Sequence changes in a nanobody against restriction endonuclease subunit S

Target, restriction endonuclease subunit S from the Terrabacteria group: MAKINTDSWTAFKLSDIFFMSNTKSIVQKSIIPDSGTIPYVTAQAGNNGILTYIDCPSEWLDSGNCIMIGGKTLTFSYQAVSFCSNDSHNIALYLKDSTKATEPIYLFLIVALRAALSQKYSWGDSISMKRIKSESFYLPTTKSGSPDWEYMNLYMKKVLASAKDHLDCLLPVSI

Starting nanobody: DVQLVESGGGLVQPGGSLRLSCAASESITNGNIMAWYRQGPGEQRELVAVIINTRTRNYADSVKGRFTISRDNAKNMVYLLMSNLRPEDTAVYYCNRYNGSPWGQGTQVTVSS

Folding the sequences together gives this model.
């Protein structure tokens, strides 16, 4: 994996980049594991934060295509589809510019967010909406001073393509 | 496709108020982020307000404190309450899902003395 040189990056406020919302809180006792296709997300470190898949009322959903932050766990996951969240301390981040809201860009942003926040917040020192609204992180920056979305997209597409090639070498069928 | 029909626009004096409505042809749920946009004469369409669920809202700086977005999922409706209107609020207003869909016809708001 190629190293990234971050010397030319500048800081951006999270509140300038994302709309942010606490998720709904659907306690685990209320769901039936393996009952459907909707991801039940607990913000655990593994399995993209997904504990099981459920059938649930549409009123329980949070909108997908977002970064989900476990407020207590300080975990970061990309949620491609609408999901059901276990805890309203979880925070969903949606890019303000929906034309940039693609998986490669979100995955790049997760890495950048983890770099900015991991030392500041930890297990036992929860992140809240009020605290995250004042946070900043470093991003690749264009000459005009805006986030370099094209760079982030191309970089992550190369990373994902490289990972797929290694998987295809180990798996004789398409994934 | 979700069809979206905007209504409630009109001519109003500066300082006045209007309530815009947006009717969706399909069920809208908390899994749908809804938004209002506007396009003034010769301008690009711009985001005015977004509602992520029934309670979480965000606004363009130019309308903060004057506009309120709301939704009624049971009626498949989204609303924009506009108060203390200014001439610069003159635009065609559009409702859409945050992820985008075909645009409706919009509803004209004209603020003029």
């Amino acid at each position: 994996m190629a190293k990234i040189n971050t010397d030319s990056w500048t800081a951006f406020k999270l509140s300038d980049i994302f709309f942010m919302s606490n998720t709904k809180s659907i306690v685990q006792k209320s769901i039936i594991p393996d009952s459907g296709t909707i991801p039940y997300v607990t913000a655990q470190a593994g399995n993209n934060g997904i504990l099981t898949y459920i059938d649930c009322p549409s009123e329980w959903l949070d909108s997908g295509n977002c970064i989900m932050i476990g407020g207590k766990t300080l975990t970061f996951s990309y949620q491609a589809v609408s999901f059901c969240s276990n805890d309203s301390h979880n925070i969903a981040l949606y890019l303000k510019d929906s034309t940039k809201a693609t998986e490669p860009i979100y995955l790049f942003l997760i890495v950048a967010l983890r770099a900015a926040l991991s030392q500041k917040y930890s297990w036992g020192d929860s992140i809240s909406m009020k605290r995250i609204k004042s946070e900043s992180f470093y991003l690749p920056t264009t000459k005009s001073g805006s986030p370099d979305w094209e760079y982030m997209n191309l970089y992550m597409k190369k990373v994902l393509a490289s990972a797929k090639d290694h998987l295809d070498c180990l798996l004789p069928v398409s994934i | 496709d979700v069809q979206l029909v905007e209504s409630g626009g009109g001519l109003v004096q500066p300082g006045g108020s209007l309530r815009l409505s947006c009717a969706a042809s399909e069920s809208i749920t908390n899994g749908n982020i809804m938004a209002w946009y506007r396009q003034g004469p010769g301008e690009q369409r711009e985001l005015v307000a977004v509602i992520i669920n029934t309670r979480t809202r965000n606004y363009a700086d130019s309308v903060k404190g004057r506009f309120t977005i709301s939704r009624d999922n049971a009626k498949n409706m989204v609303y924009l309450l506009m108060s203390n209107l200014r001439p610069e609020d003159t635009a065609v207003y559009y409702c859409n899902r945050y992820n985008g869909s075909p645009w409706g016809q919009g509803t004209q708001v004209t603020v003029s003395s």

Numbering is sequential along each chain, and residues belong to the nanobody unless marked as the target's. The site centred on strands bearing target F19, S21 and Y94. L47, V50, N58 and Y98 surrounded target F19, CDR2 hydrogen-bonded to target S21, and CDR1 reached target S58, E59 and S63. All structures and binding outcomes here came from computation rather than experiment.

After T54S+N58Y in CDR2, the first candidate showed a predicted gain in affinity, and both changes were kept. Y58 retained the asparagine's contact with target F19, while also lying against target M20 and hydrogen-bonding to its backbone. Position 54 had no steady contact either way, so the larger aromatic side chain was the likelier contributor.

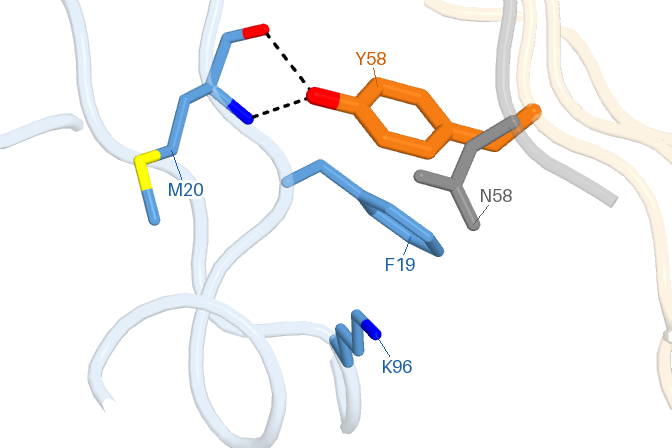
N58Y beside target F19, M20 and K96, with the old side chain gray, the new one orange and target residues blue. In every panel, a dashed line is a polar contact in that particular model; the text counts only contacts that most of the models share.

Versus the best design so far, G31A+N32D+R55D+S101T was predicted to bind about equally well and was set aside. In CDR1, A31 kept the glycine's backbone hydrogen bond to target S63, lost that to target S82 and touched target L61. The other new side chains made no steady contact.

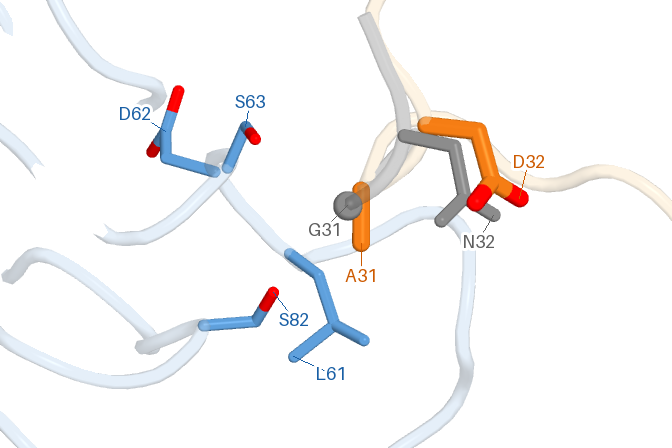
G31A+N32D with target L61, D62, S63 and S82.

The computed binding outlook for N30F+T56V was strongly negative. N30 had hydrogen-bonded to the backbone of target E59, and T56 to target S21. Neither hydrophobic replacement could supply such a side-chain bond, a plausible cause, although the candidate could not be placed reliably.

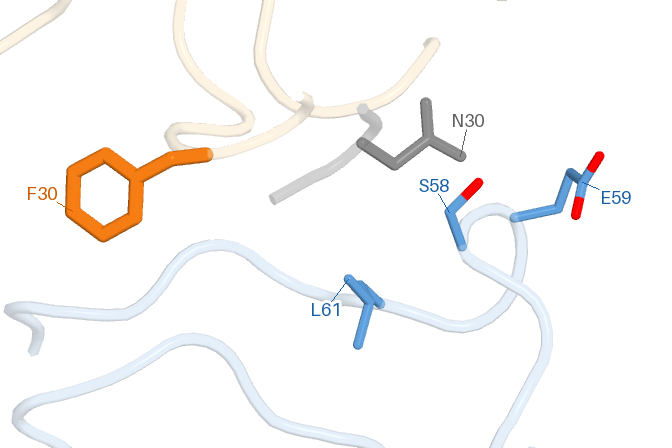
N30F laid onto the earlier pose, near target S58, E59 and L61.

G31A+Y98W+N99K+S101G rendered the modelled binder much less potent. In CDR3, tryptophan still met target F19 but lacked the tyrosine's hydrogen bonds to target L95 and S98. A31 lost the glycine's contacts, and N53 switched from target S21 to target D62, suggesting a shift that no single change could be blamed for.

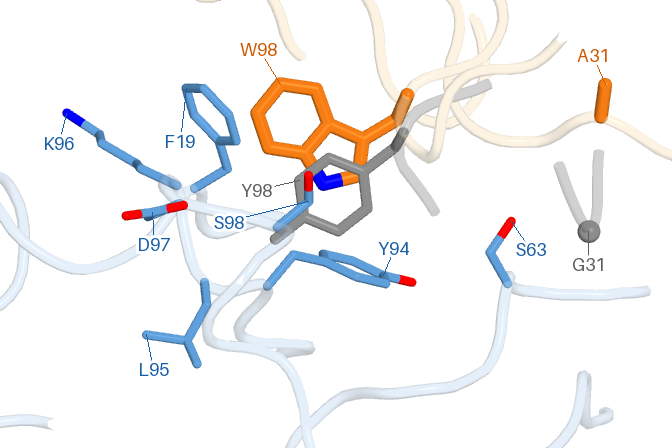
Y98W+G31A with target F19, S63, L95 and S98.

Under V50I+S101E, predicted binding was essentially unaffected, and neither change was kept. Isoleucine rested against target F19 as valine had, and position 101 remained without a steady partner.

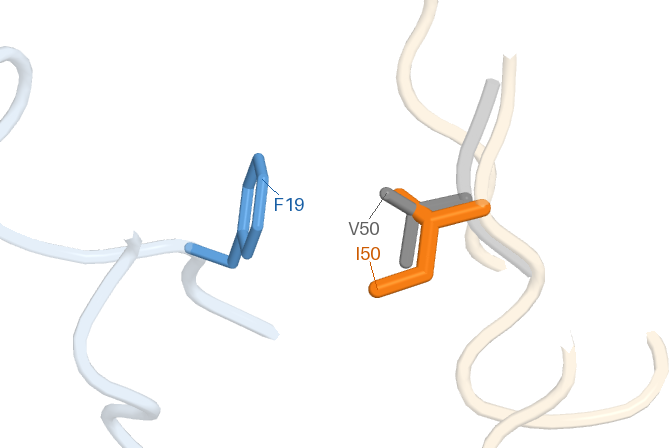
V50I beside target F19.

After Y98V, computed affinity fell far below that of the best design so far, and no reliable pose emerged. The tyrosine had spanned target F19, L95, K96 and S98 and bonded to the target L95 backbone. Valine presumably lacked both the reach and the polar tip.

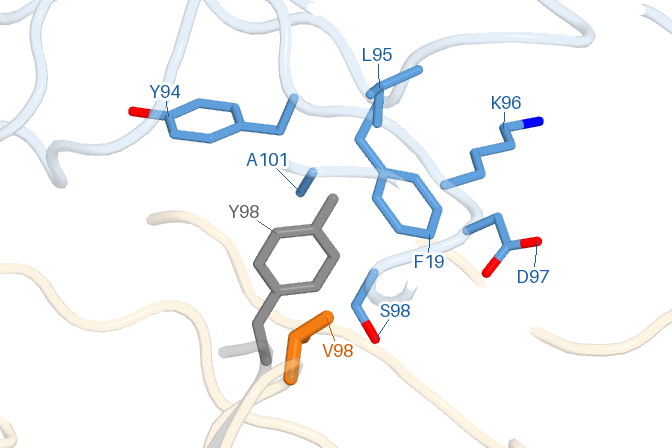
Y98V with target F19, L95, K96 and S98.

Versus the best design so far, T29R+I33L+Y58L+Y98R was predicted to be a much weaker binder. It simultaneously altered CDR1 residues touching target S58, S63 and Y94 and both tyrosines beside target F19. Without a dependable model of the complex, the loss could not be apportioned.

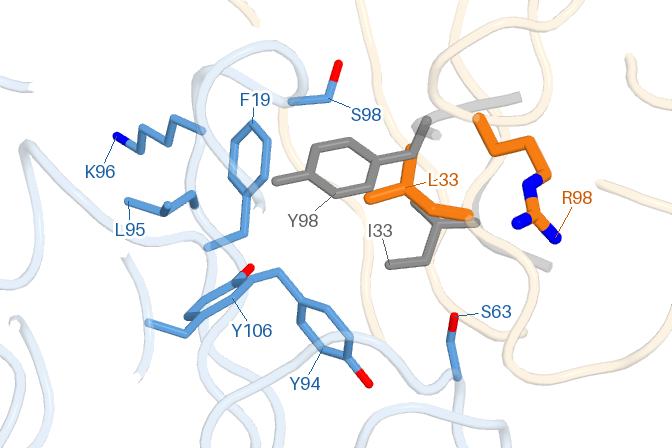
Y98R+I33L laid onto the earlier pose, with target F19, S63, Y94 and L95.

The computed outlook for V50I+R55D+Y98R+N99Y was positive, and all four changes were carried forward. R98 stayed against target F19 and S98 and hydrogen-bonded to the backbone of target K96 as well as L95, a role suited to arginine's long reach and multiple donors. Where N99 had grazed target N65, Y99 covered target N65, S98 and A101. I50 still met target F19, and D55 had no steady contact. The CDR3 pair probably mattered most, though neither change was isolated.

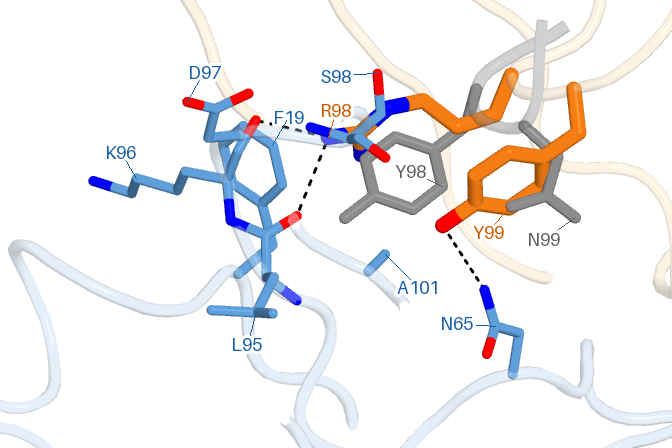
Y98R+N99Y with target F19, N65, L95, K96, S98 and A101.

G31L+S54E left the binder far less potent in the prediction. L31 lost the glycine's backbone bonds to target S63 and S82, neighbouring CDR1 contacts rearranged, and E54 gave up a faint contact with target K24. The loop may have been unable to hold its position with a bulky residue at 31.

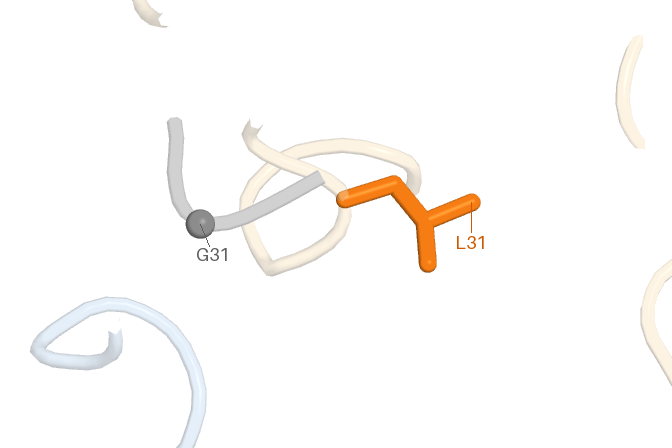
G31L, with the old binder laid onto the new pose.

Under N30E+I52V+N53K+T56L, modelled binding was far worse, with no trustworthy pose. The original residues had supplied hydrogen bonds to target S21, E59, D62 and S63, and nonpolar contact with target F19 and Y94. Replacing them together probably dismantled this network.

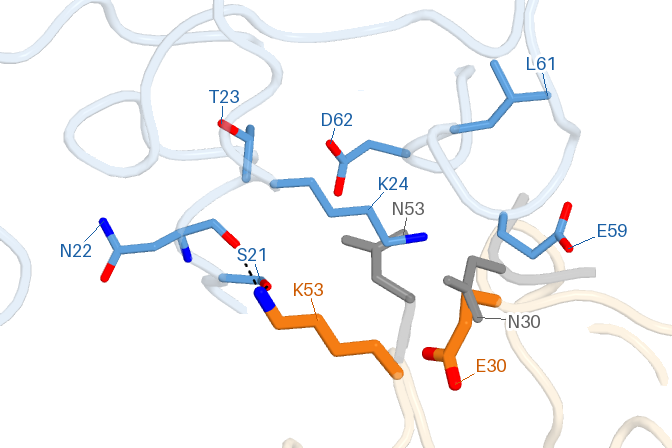
N53K+N30E with target S21, K24, E59 and D62.

After Y58M, the binder showed a large predicted loss in affinity. Methionine still touched target F19 but neither contacted target M20 nor bonded to its backbone. The starting asparagine had the same limitation, supporting a need for tyrosine's ring and hydroxyl.

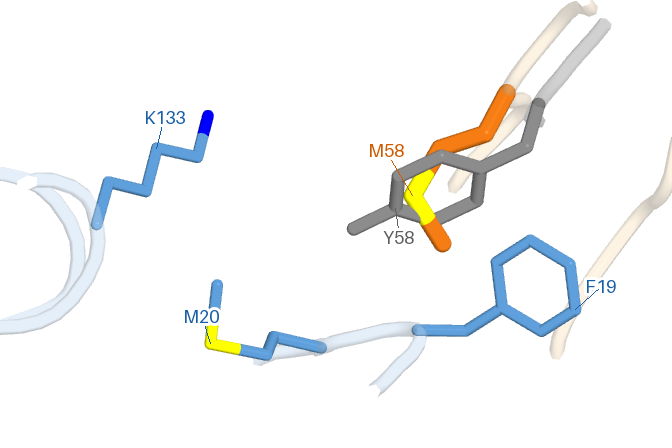
Y58M with target F19, M20 and K133.

Against the best design so far, I52Y was computed to be much the weaker binder and could not be positioned with confidence. I52 had lain against target F19 and Y94, where a tyrosine ring was probably too large.

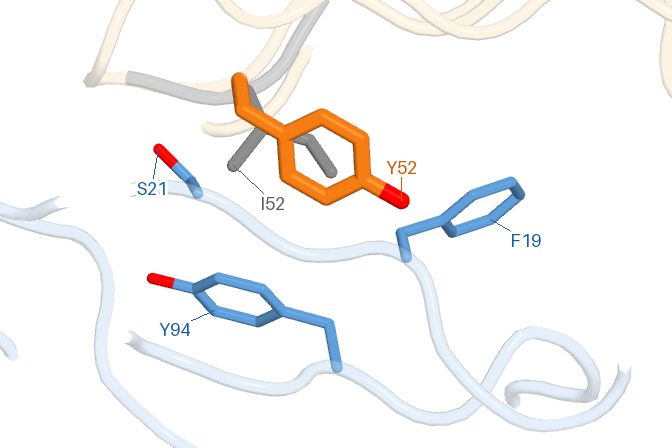
I52Y laid onto the earlier pose, with target F19, S21 and Y94.

The predicted outlook for I52L was strongly negative. Leucine met target S21 instead of target F19 and Y94, and CDR1 lost contacts with target S58, E59 and S82. Since leucine and isoleucine are the same size, the position of the branch appeared to matter.

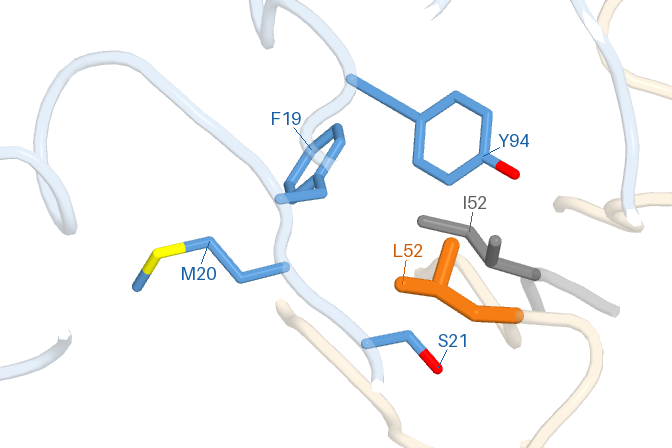
I52L with target F19, M20, S21 and Y94.

I50V+T56N+R98Y+Y99N lowered the binder's predicted potency. N56 preserved the bond to target S21, but restoring the starting CDR3 residues removed the backbone bond to target K96 and the broad contact of Y99. This fitted a benefit from R98 and Y99 without excluding effects at 50 or 56.

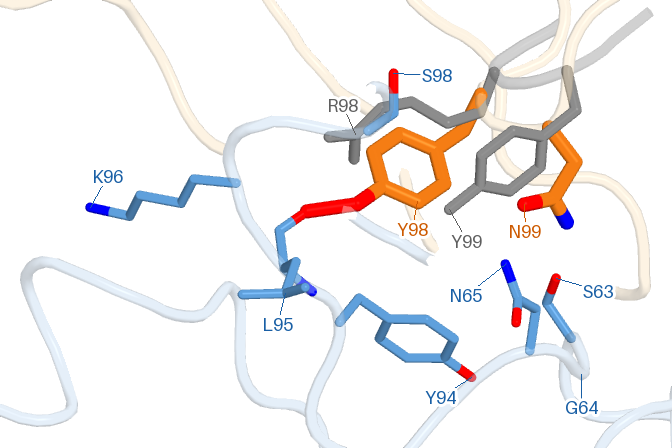
R98Y+Y99N with target N65, L95, K96 and S98.

Under N32D, predicted binding was better, and the change was kept. Neither residue at this CDR1 position touched the target steadily, although N53 gained a hydrogen bond to target Y94. Direct contacts did not explain the gain, and an effect on loop shape or charge was possible. N32D had earlier been part of a neutral combination, so its value may depend on context.

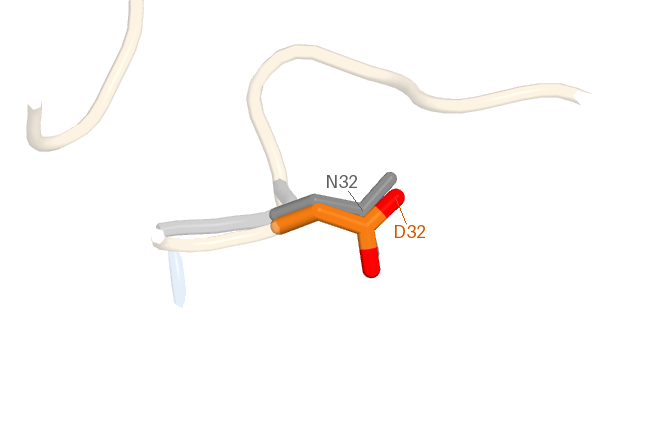
N32D, with no target residue near enough to draw.

After G31S+T56N, computed affinity dropped sharply. S31 touched target L61 and kept the backbone bond to target S63 but not to target S82. N56 still bonded to target S21, while Y99 lost a hydrogen bond to target N65. Either change could have been responsible.

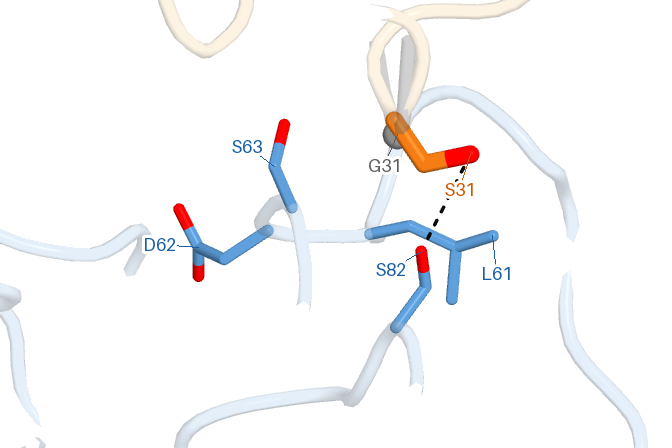
G31S with target L61, D62, S63 and S82.

Versus the best design so far, N30T+T56Q was expected to bind far more weakly. T30 kept the bond to target E59 and added one to target K24, but Q56 no longer bonded to target S21, nor Y99 to target N65. Glutamine may have been too long for threonine's place, though it was not tested alone.

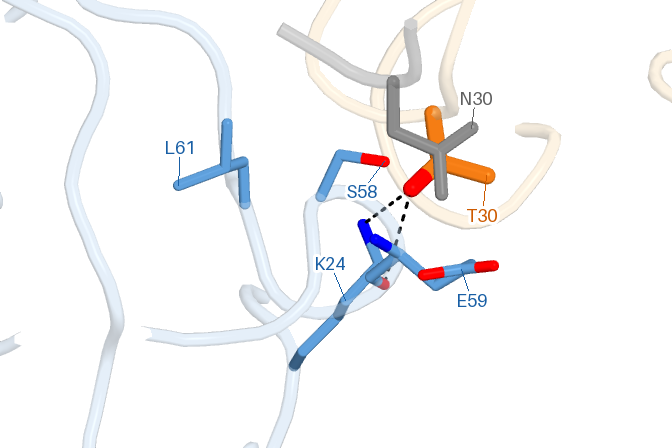
N30T with target K24, S58, E59 and L61.

The modelled outlook for T29L was negative. Leucine lost the threonine's contact with target S58, N30 lost its bond to target E59, and I52 left target F19. A small residue seemed to seat CDR1 better against this target helix.

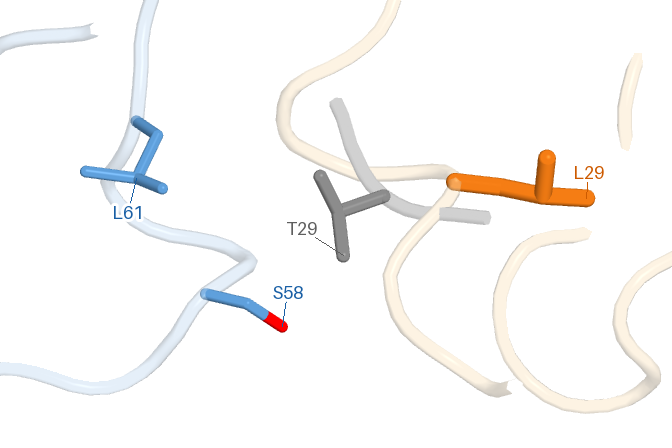
T29L with target S58 and L61.

The best design overall carried N32D+V50I+T54S+R55D+N58Y+Y98R+N99Y. It had a confidently modelled interface and was predicted to bind far better than the start.

Final sequence: DVQLVESGGGLVQPGGSLRLSCAASESITNGDIMAWYRQGPGEQRELVAIIINSDTRYYADSVKGRFTISRDNAKNMVYLLMSNLRPEDTAVYYCNRRYGSPWGQGTQVTVSS

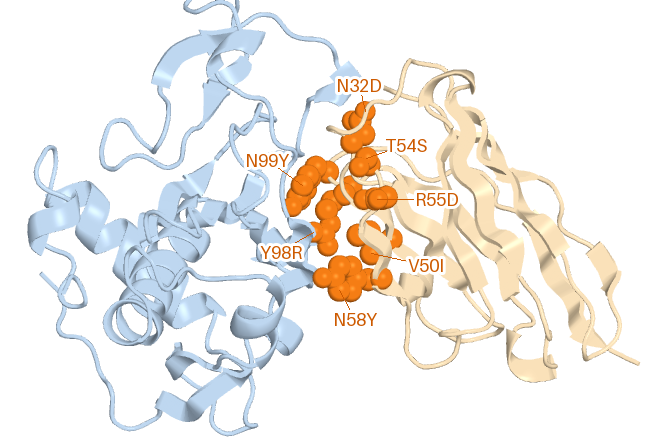
The final complex, with the target pale blue, the binder pale orange and side chains that differ from the start as orange spheres.

The predictions favored a nonpolar surface of I33, L47, I50 and I52 over target F19 and Y94, with isoleucine specifically at 52 and either valine or isoleucine at 50. Around it, they favored long side chains able to hydrogen-bond to the target backbone, namely tyrosine at 58 for target M20 and arginine at 98 for target L95 and K96, together with tyrosine at 99 over target N65, S98 and A101. Compact polar residues suited 29, 30, 53 and 56, with glycine at 31 and aspartate at 32. They disfavored leucine at 29, leucine or tyrosine at 52, methionine at 58 and valine at 98, as well as combinations that put bulk at 31 or replaced T56.